The target was the MBL fold metallo-hydrolase from Jeotgalibaca porci.

Target sequence, possibly a single domain: PFRISFLKTLHPVPCYALEIIEITTGKKLVFTADSGYLADFVSFSKDADVLLADTNFFQGQEGHKVHMTSYEVGNIAKEAKVQKLILTHLPPSGEWEKLLEEAKEAAGDVVVQLAEKDLQIII

Starting minibinder: QILTPEELEKARIYRFRFPDGQAEIIRTAEGEVYVFVRKSPDGEFTVIPLRRAPRYGGVYVVN

Structure prediction before any mutation:
Amino acid sequence: PFRISFLKTLHPVPCYALEIIEITTGKKLVFTADSGYLADFVSFSKDADVLLADTNFFQGQEGHKVHMTSYEVGNIAKEAKVQKLILTHLPPSGEWEKLLEEAKEAAGDVVVQLAEKDLQIII
Amino acid sequence: QILTPEELEKARIYRFRFPDGQAEIIRTAEGEVYVFVRKSPDGEFTVIPLRRAPRYGGVYVVN
Repeated sequence: PFRISFLKTLHPVPCYALEIIEITTGKKLVFTADSGYLADFVSFSKDADVLLADTNFFQGQEGHKVHMTSYEVGNIAKEAKVQKLILTHLPPSGEWEKLLEEAKEAAGDVVVQLAEKDLQIII
Repeated sequence: QILTPEELEKARIYRFRFPDGQAEIIRTAEGEVYVFVRKSPDGEFTVIPLRRAPRYGGVYVVN
């Protein structure tokens, strides 16, 4: 069985992040959906095995009300003590290696990777 | 809501294998999000259209 919980995000249209817990194992996945930074993401993502996070901006644009930066999502992952951070909704300009390095710097020891189109993750 | 082959071709699909089950998060080109979960490798997926998530009071349990 799975437990699925929701958090309303910071976004111009109603949008919801989700927490997916496999009840039998306690394994936890969090998906931010579309959002600017919310401090509530730290508690919502606490101890997640995977955090899949909206990372549409490079470091330097913190506080945007639609999407988050590499710095913001990396910091959430570190503070929440997640096992793995996966960056999604990547900047359309490209430069995704730069984005990844910025997120890794913010995330400390958390493993960070970019989301591929056909991402497959074992939790 | 079943997605057409054309919608799936344009979508981002993220697959997560849990020890006992699976979850897939599918984001369409239009920004719609669907969550598919199943309790076993052989089980059928339960579909949760995220656009309608608030209608269920904020917590949803899939048995």

Every structure and outcome here came from computation, and none was measured.

## Variant 1

The E9M/Y14N/R17F variant was predicted to bind on par with the starting sequence, which remained our working design. In the binder's first strand, Tyr14 had rested against target Leu52, Ala115 and Leu119 and hydrogen-bonded to Thr88, whereas Asn14 only grazed the surface. Binder Met9 and Phe17 kept their backbone hydrogen bonds, and Phe17 added packing on target Gln120, perhaps offsetting the loss.

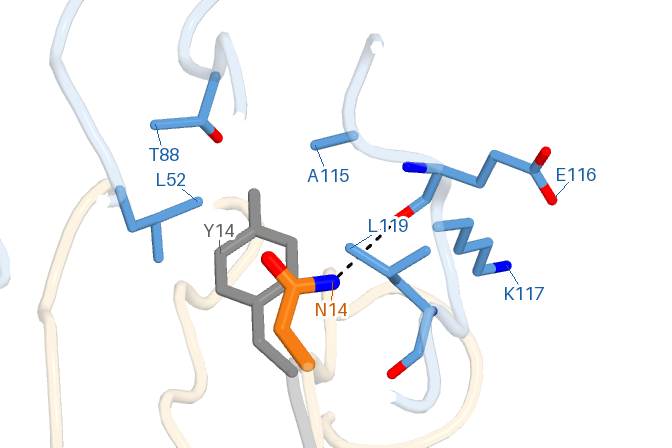
Y14N beside target Leu52, Thr88, Ala115 and Leu119, with the old side chain gray, the new one orange and target residues blue. Throughout, dashed lines are the polar contacts of just the one model drawn; some don't hold up in repeat predictions, and the text doesn't count them.

## Variant 2

Following Y14A/P54D/V61D, the modelled complex was about equally stable, so we kept the working design. Binder Ala14 held on to target Leu119 alone, and Asp54 lost most of the proline's contact with target Tyr16. In the binder's fourth strand, though, Asp61 formed a salt bridge with target Arg3, which may have compensated.

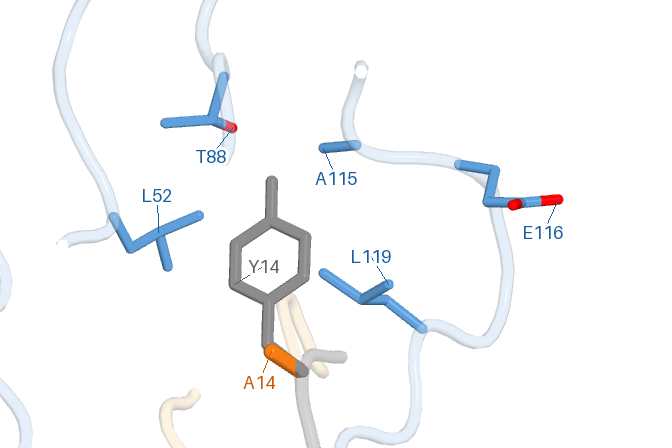
Y14A near target Leu52, Thr88 and Leu119.

## Variant 3

R17A/F18L/V37G against the working design: far weaker, by prediction. Phe18, in the loop after the binder's first strand, had lain against target Phe2, Glu22, Lys27, Leu29 and Ile123. The smaller leucine no longer reached Lys27 or Leu29, and binder Gly37 gave up the valine's contact with target Phe2. Binder Ala17 kept its backbone bonds, so lost hydrophobic packing seemed the likelier cause.

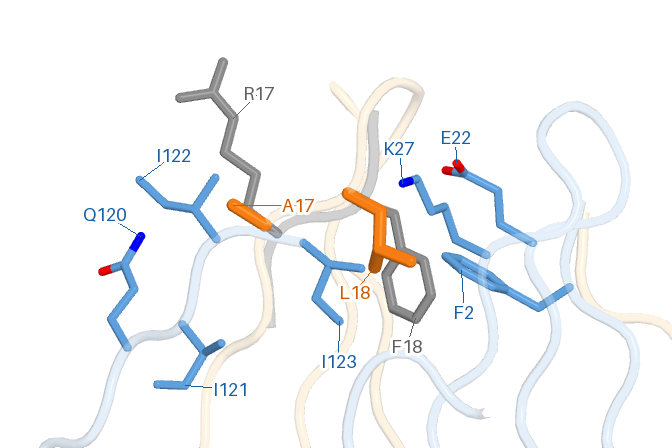
F18L and R17A with target Phe2, Glu22, Lys27 and Ile123.

## Variant 4

Where E9D/F16V/P19E/V59L was made, predicted affinity slipped. Binder Phe16 had sat among target Leu29, Leu52, Ile121 and Ile123, and valine fell short of Leu52. Binder Asp9 lost the backbone bond to target Lys117, and Glu19 lost the proline's packing on target Lys27. Binder Leu59 gained contact with target Ser5, apparently too little to make up the difference.

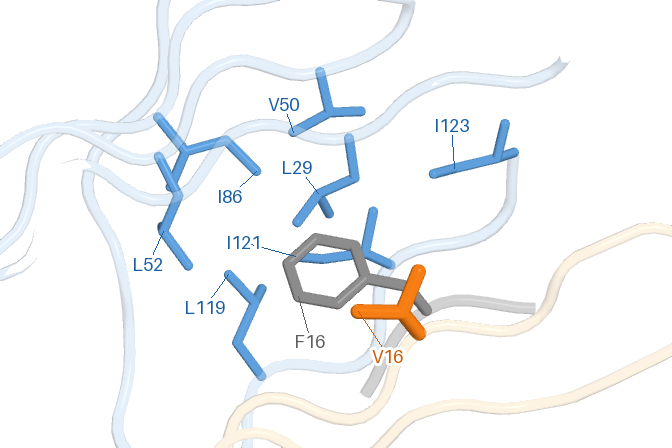
F16V among target Leu29, Leu52, Ile121 and Ile123.

## Variant 5

All told, the I2V/Y14A/A23V/G58L variant was predicted to bind more weakly. Binder Ala14 again shed the tyrosine's contacts, and binder Ala53 came away from target Phe6. Yet Val23 gained packing on target Ile20 and Leu29, and Leu58 paired its backbone with target Phe6, while Val2 stayed off the interface. Since Y14A had been tolerated in other company, the contacts gave no clear explanation.

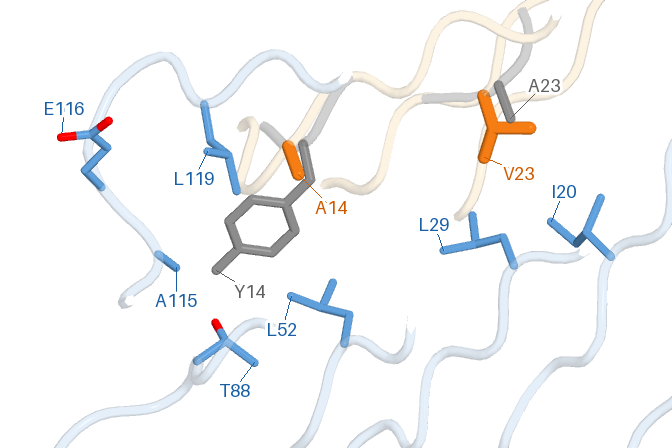
Y14A and A23V with target Ile20, Leu29, Leu52 and Leu119.

## Variant 6

Predicted binding after Q22S/I25K/V33A/P54S was far weaker, and no reliable arrangement of the complex emerged. Binder Ile25 and Val33, on neighboring strands, had both leaned on target Phe31, and binder Pro54 on target Tyr16. Putting a charge against that phenylalanine while shrinking the valine plausibly spoiled a hydrophobic patch, although no mutation was tested alone.

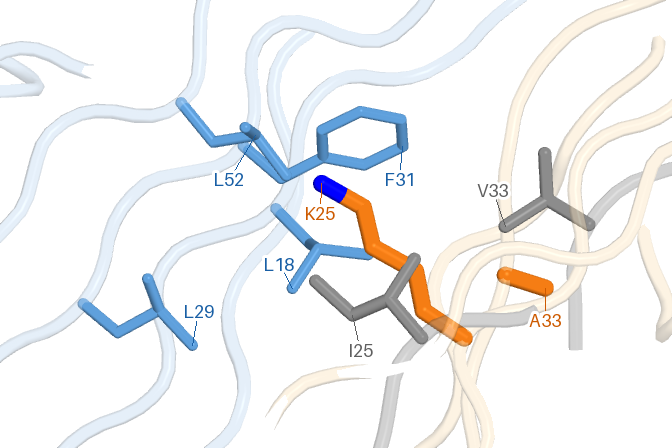
I25K and V33A near target Phe31, with the variant laid onto the earlier design's pose.

## Variant 7

The E9D/V61L/N63F variant was expected to bind about as well as the working design, and was not adopted. Binder Asp9 kept its backbone bond to target Lys117 this time. At the binder's C-terminus, Leu61 settled against target Arg3 and Phe63 against target Pro1, where there had been only glancing contact. This extra packing at the edge seemed to add little.

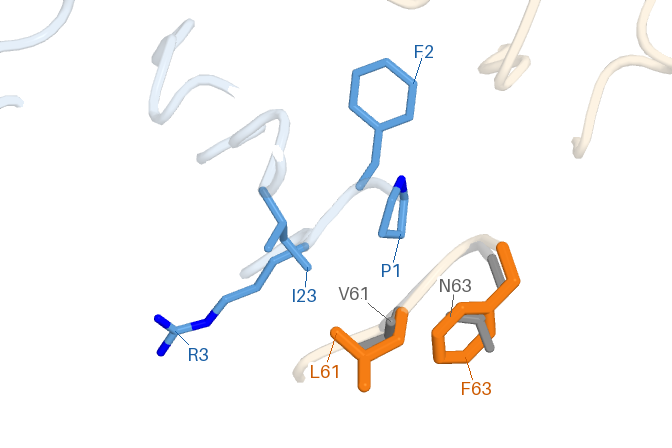
V61L and N63F beside target Pro1, Phe2 and Arg3.

## Variant 8

Following A11Y/R15E/F16M/V37W, the complex was predicted to be far less stable, with no trustworthy placement of the binder. Binder Arg15 had paired its backbone with target Leu119 and Ile121, next to the hydrophobic contacts of Phe16. Losing that aromatic ring could have hurt, as could forcing tryptophan into the space where binder Val37 met target Phe2. We could not separate these effects.

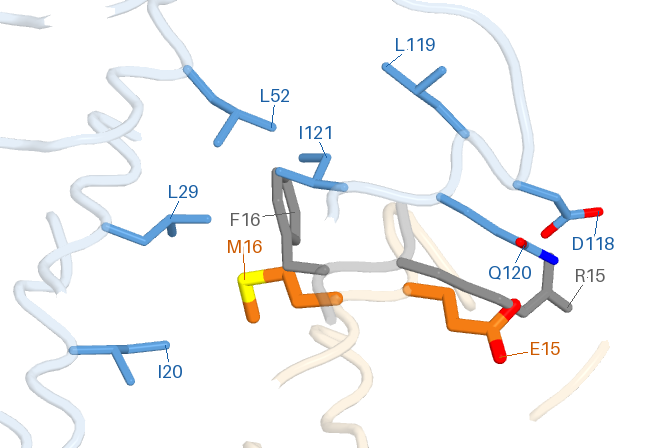
F16M and R15E near target Leu29, Leu52, Gln120 and Ile121.

## Variant 9

R17L/P19R/G21R/V35W against the working design: weaker in the prediction. Binder Trp35 gained broad contact with target Phe2, Ile4, Ile20 and Leu29, and Leu17 kept its strand pairing. But in the binder's loop, Arg19 lost contact with target Lys27, Arg21 lost the backbone bond to target Glu22, and Asp20 lost its bonds to target Glu22 and Thr24. Proline and glycine may have given this turn the shape it needed.

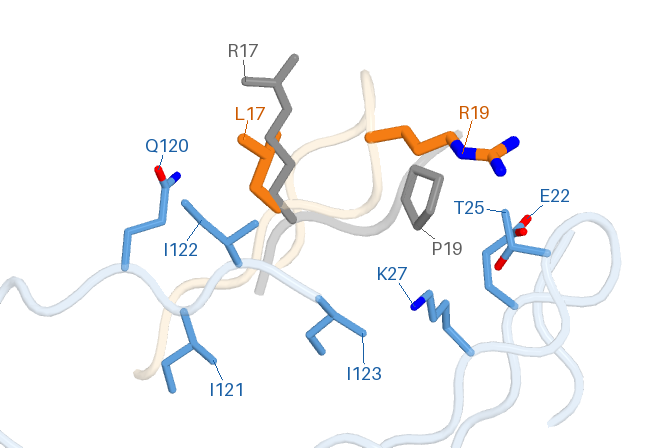
R17L and P19R with target Thr25, Lys27 and Gln120.

## Variant 10

Where Y14F/R55E/V61K was made, predicted affinity climbed, and this became the working design. Binder Phe14 kept its packing on target Leu52 and Leu119, and packed on Thr88 in place of the hydrogen bond. This largely nonpolar site may have had little use for a hydroxyl. Binder Glu55 made no lasting contact and Lys61 only brushed the target, but Tyr56 newly met target Phe6, so the credit could have been shared.

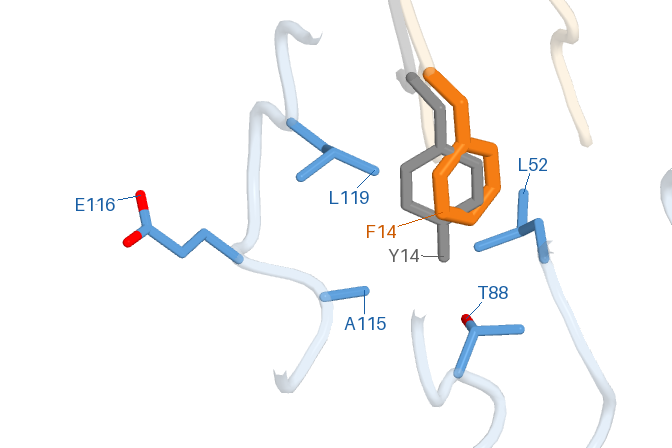
Y14F against target Leu52, Thr88 and Leu119.

## Variant 11

All told, the F16N/D20E/G21Q/L50S variant was predicted to bind far more weakly, and its position on the target was uncertain. Binder Phe16 had occupied the hydrophobic site by target Ile121, and binder Leu50 had covered target Phe6, Tyr16 and Leu18. Both became small and polar, a likely poor match. The binder turn that bonded to target Glu22 was altered too.

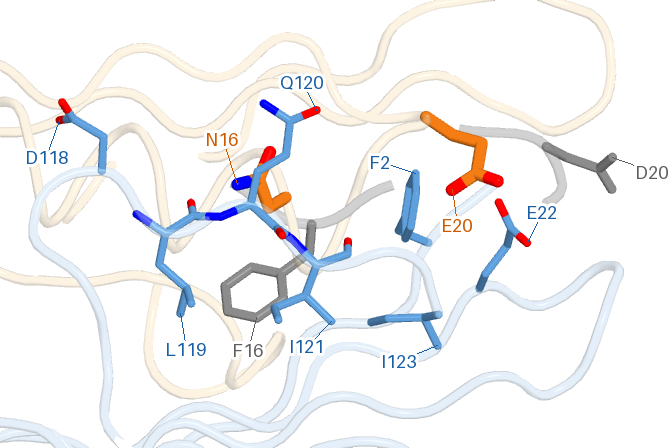
F16N and D20E near target Glu22, Ile121 and Ile123, with the variant laid onto the earlier design's pose.

## Variant 12

Computed binding after R17Y/F18V/Y56G was far weaker, without a dependable structure for the complex. Valine offered much less surface than binder Phe18 had spread between target Phe2 and Ile123, and glycine removed the binder ring that touched target Phe6. As with F18L, shrinking position 18 accompanied a large drop, though again alongside other mutations.

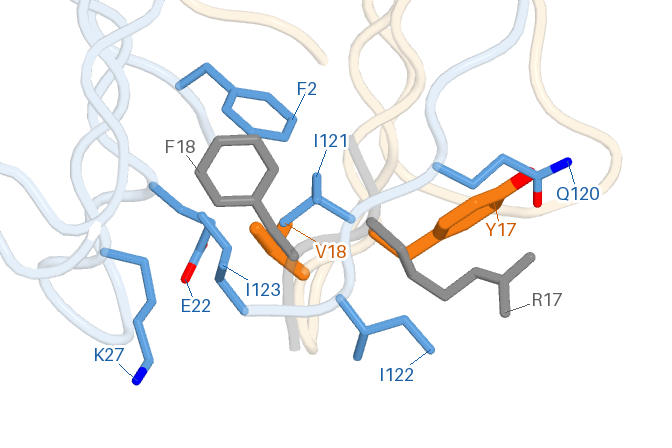
F18V and R17Y near target Phe2, Lys27 and Ile123.

## Variant 13

The L50M/P54G variant was expected to bind more strongly, and we carried both mutations forward. In the long loop before the binder's fourth strand, Met50 touched the same target residues as leucine had, Phe6, Tyr16 and Leu18, while Gly54 largely let go of target Tyr16. The contacts did not explain the gain. Flexible methionine may simply have fitted better, or glycine may have relaxed the loop.

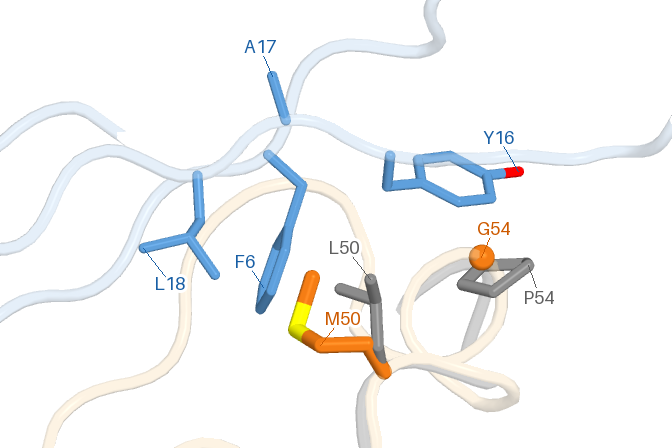
L50M and P54G beside target Phe6, Tyr16 and Leu18.

## Variant 14

Following R12Y/M50L, the modelled complex was less stable. Binder Tyr12 packed on target Glu116 and Lys117, which arginine had only skimmed. Restoring leucine at binder position 50, however, lost contact with target Tyr16. That suggested methionine suited this version of the loop, although the tyrosine's effect was not isolated.

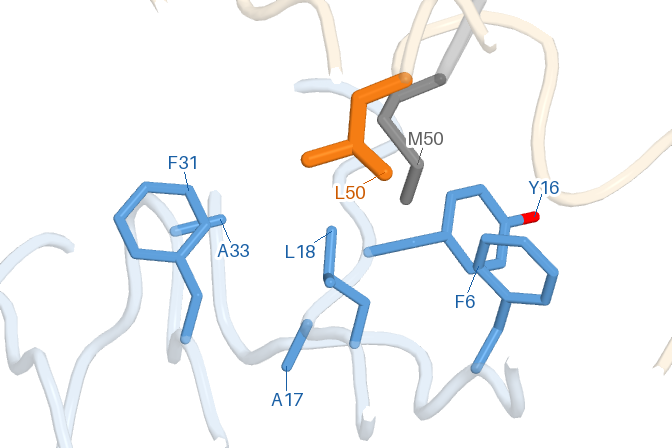
M50L with target Phe6, Tyr16 and Leu18.

## Variant 15

R12Y/F16W/R17F/K61Y against the working design: stronger, by prediction, so it became the new working design. Binder Trp16 kept the contacts with target Leu29, Ile121 and Ile123 and extended to Val50, Leu52 and Ile86, presumably filling the hydrophobic site more completely. Binder Phe17 added packing on target Gln120, Tyr12 on target Glu116 and Lys117, and Tyr61 on target Arg3 and Ile23. Flat rings can lie well along the carbon chains of such polar residues, and any of these mutations could have contributed.

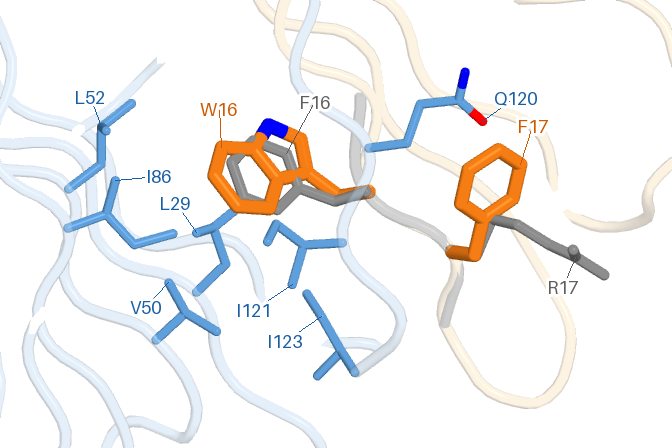
F16W and R17F among target Leu29, Val50, Leu52, Ile86 and Gln120.

## Variant 16

Where R15Q/G58N/V59A/V62Q was made, predicted affinity fell sharply. Binder Gln15 kept its strand pairing and even added a hydrogen bond to target Gln120. Along the binder's fourth strand, Ala59 gained a backbone bond to target Ile4, but Asn58 and Gln62 lost theirs to target Phe6 and Phe2. Loosening both ends of that pairing was the likeliest cause.

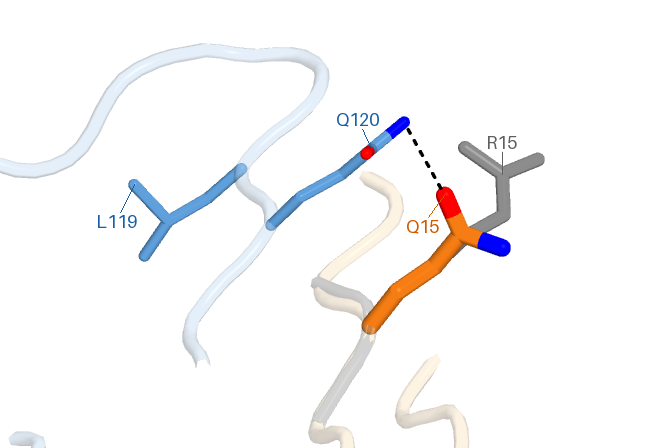
R15Q beside target Leu119 and Gln120.

## Variant 17

All told, the F17Q/P19G/A53Y/Y61S variant was predicted to bind more weakly. Binder Gln17 lost packing on target Gln120, Tyr53 on target Tyr16, and Ser61 on target Arg3 and Ile23. Binder Gly19 gave up most of the proline's contact with target Thr25 and Lys27, and neighboring Asp20 lost its backbone bond to target Glu22. These small losses probably added up.

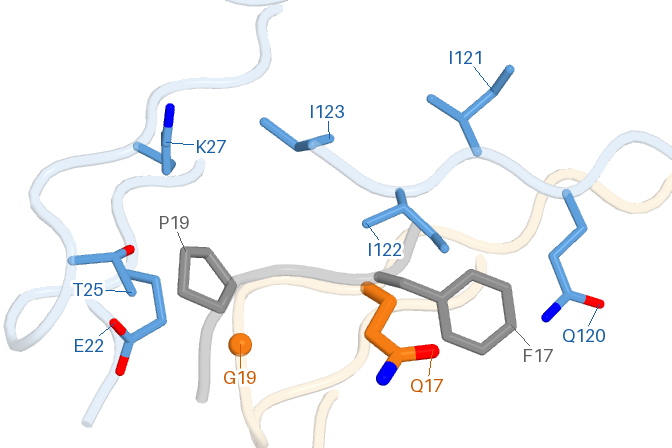
F17Q and P19G with target Thr25, Lys27 and Gln120.

## Variant 18

Predicted binding after W16F/F17R/G21S/G58R was weaker. Binder Phe16 could not reach target Val50 or Ile86, and Arg58 lost the glycine's backbone bond to target Phe6. Binder Arg17 kept the same partners as phenylalanine, and Ser21 gained contacts with target Phe2 and Glu22. The pattern pointed toward tryptophan at 16 and glycine at 58, without distinguishing between them.

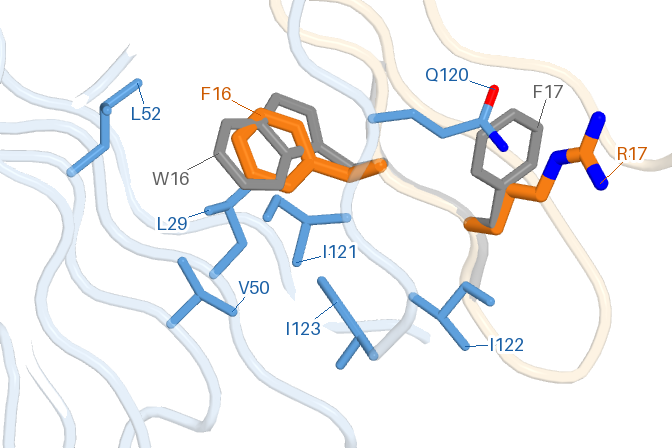
W16F and F17R near target Val50, Leu52 and Gln120.

## Variant 19

The F14Q/P19Y/Q22L variant was expected to bind far more weakly, and no convincing complex was obtained. Binder Phe14 had packed on target Leu52, Ala115 and Leu119, Pro19 on target Thr25 and Lys27, and Gln22 had merely brushed target Phe2. Asparagine and alanine had been tolerated at position 14 in some variants, so losing that ring was an incomplete explanation. The changes around the turn may also have mattered.

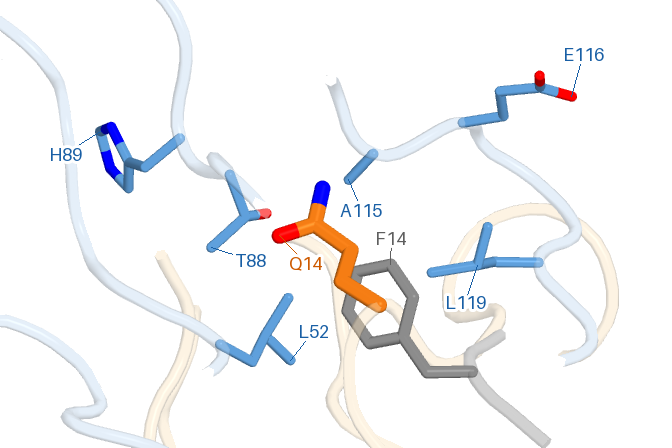
F14Q near target Leu52, Ala115 and Leu119, with the variant laid onto the earlier design's pose.

## What the target favored

The best design was variant 15, which carried R12Y/Y14F/F16W/R17F/L50M/P54G/R55E/V61Y relative to the start. It was predicted to bind far more strongly than the starting design, with a confidently modelled interface.

Final sequence: QILTPEELEKAYIFRWFFPDGQAEIIRTAEGEVYVFVRKSPDGEFTVIPMRRAGEYGGVYYVN

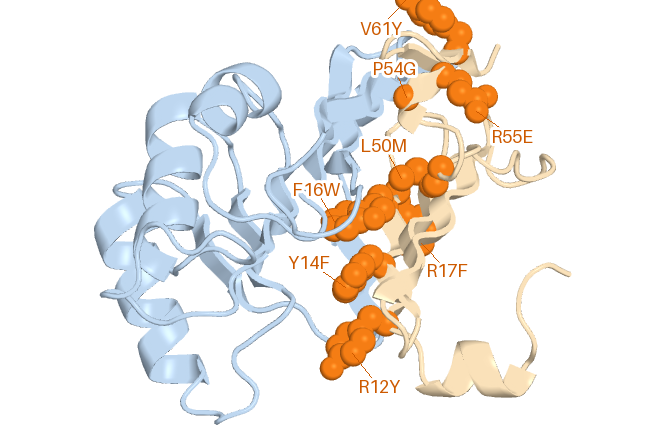
The whole final complex, with the target pale blue, the binder pale orange and side chains that differ from the start as orange spheres.

The predictions favored a binder that paired its backbone with both ends of the target chain. Binder residues 13 to 17 ran along target Lys117 to Ile123, and binder Gly58, Tyr60 and Val62 along target Phe6 to Phe2.

Between those strands, they favored hydrophobic side chains: tryptophan at binder position 16, reaching target Val50 and Ile86; phenylalanine at 18, against target Phe2 and Leu29; and methionine at 50, over target Phe6 and Leu18. Binder Ile25 and Val33 covered target Phe31, while binder Arg27 made a salt bridge with target Asp34. Phenylalanine at binder position 14 and aromatics at 12, 17 and 61 accompanied gains, though these positions were more tolerant.

The changes to avoid, on these predictions, were smaller or polar residues at binder positions 16, 18, 25, 33 and 50, disruption of the turn from Pro19 to Gly21, and anything that loosened the fourth strand's pairing. Because mutations always came in groups, each preference remained an inference.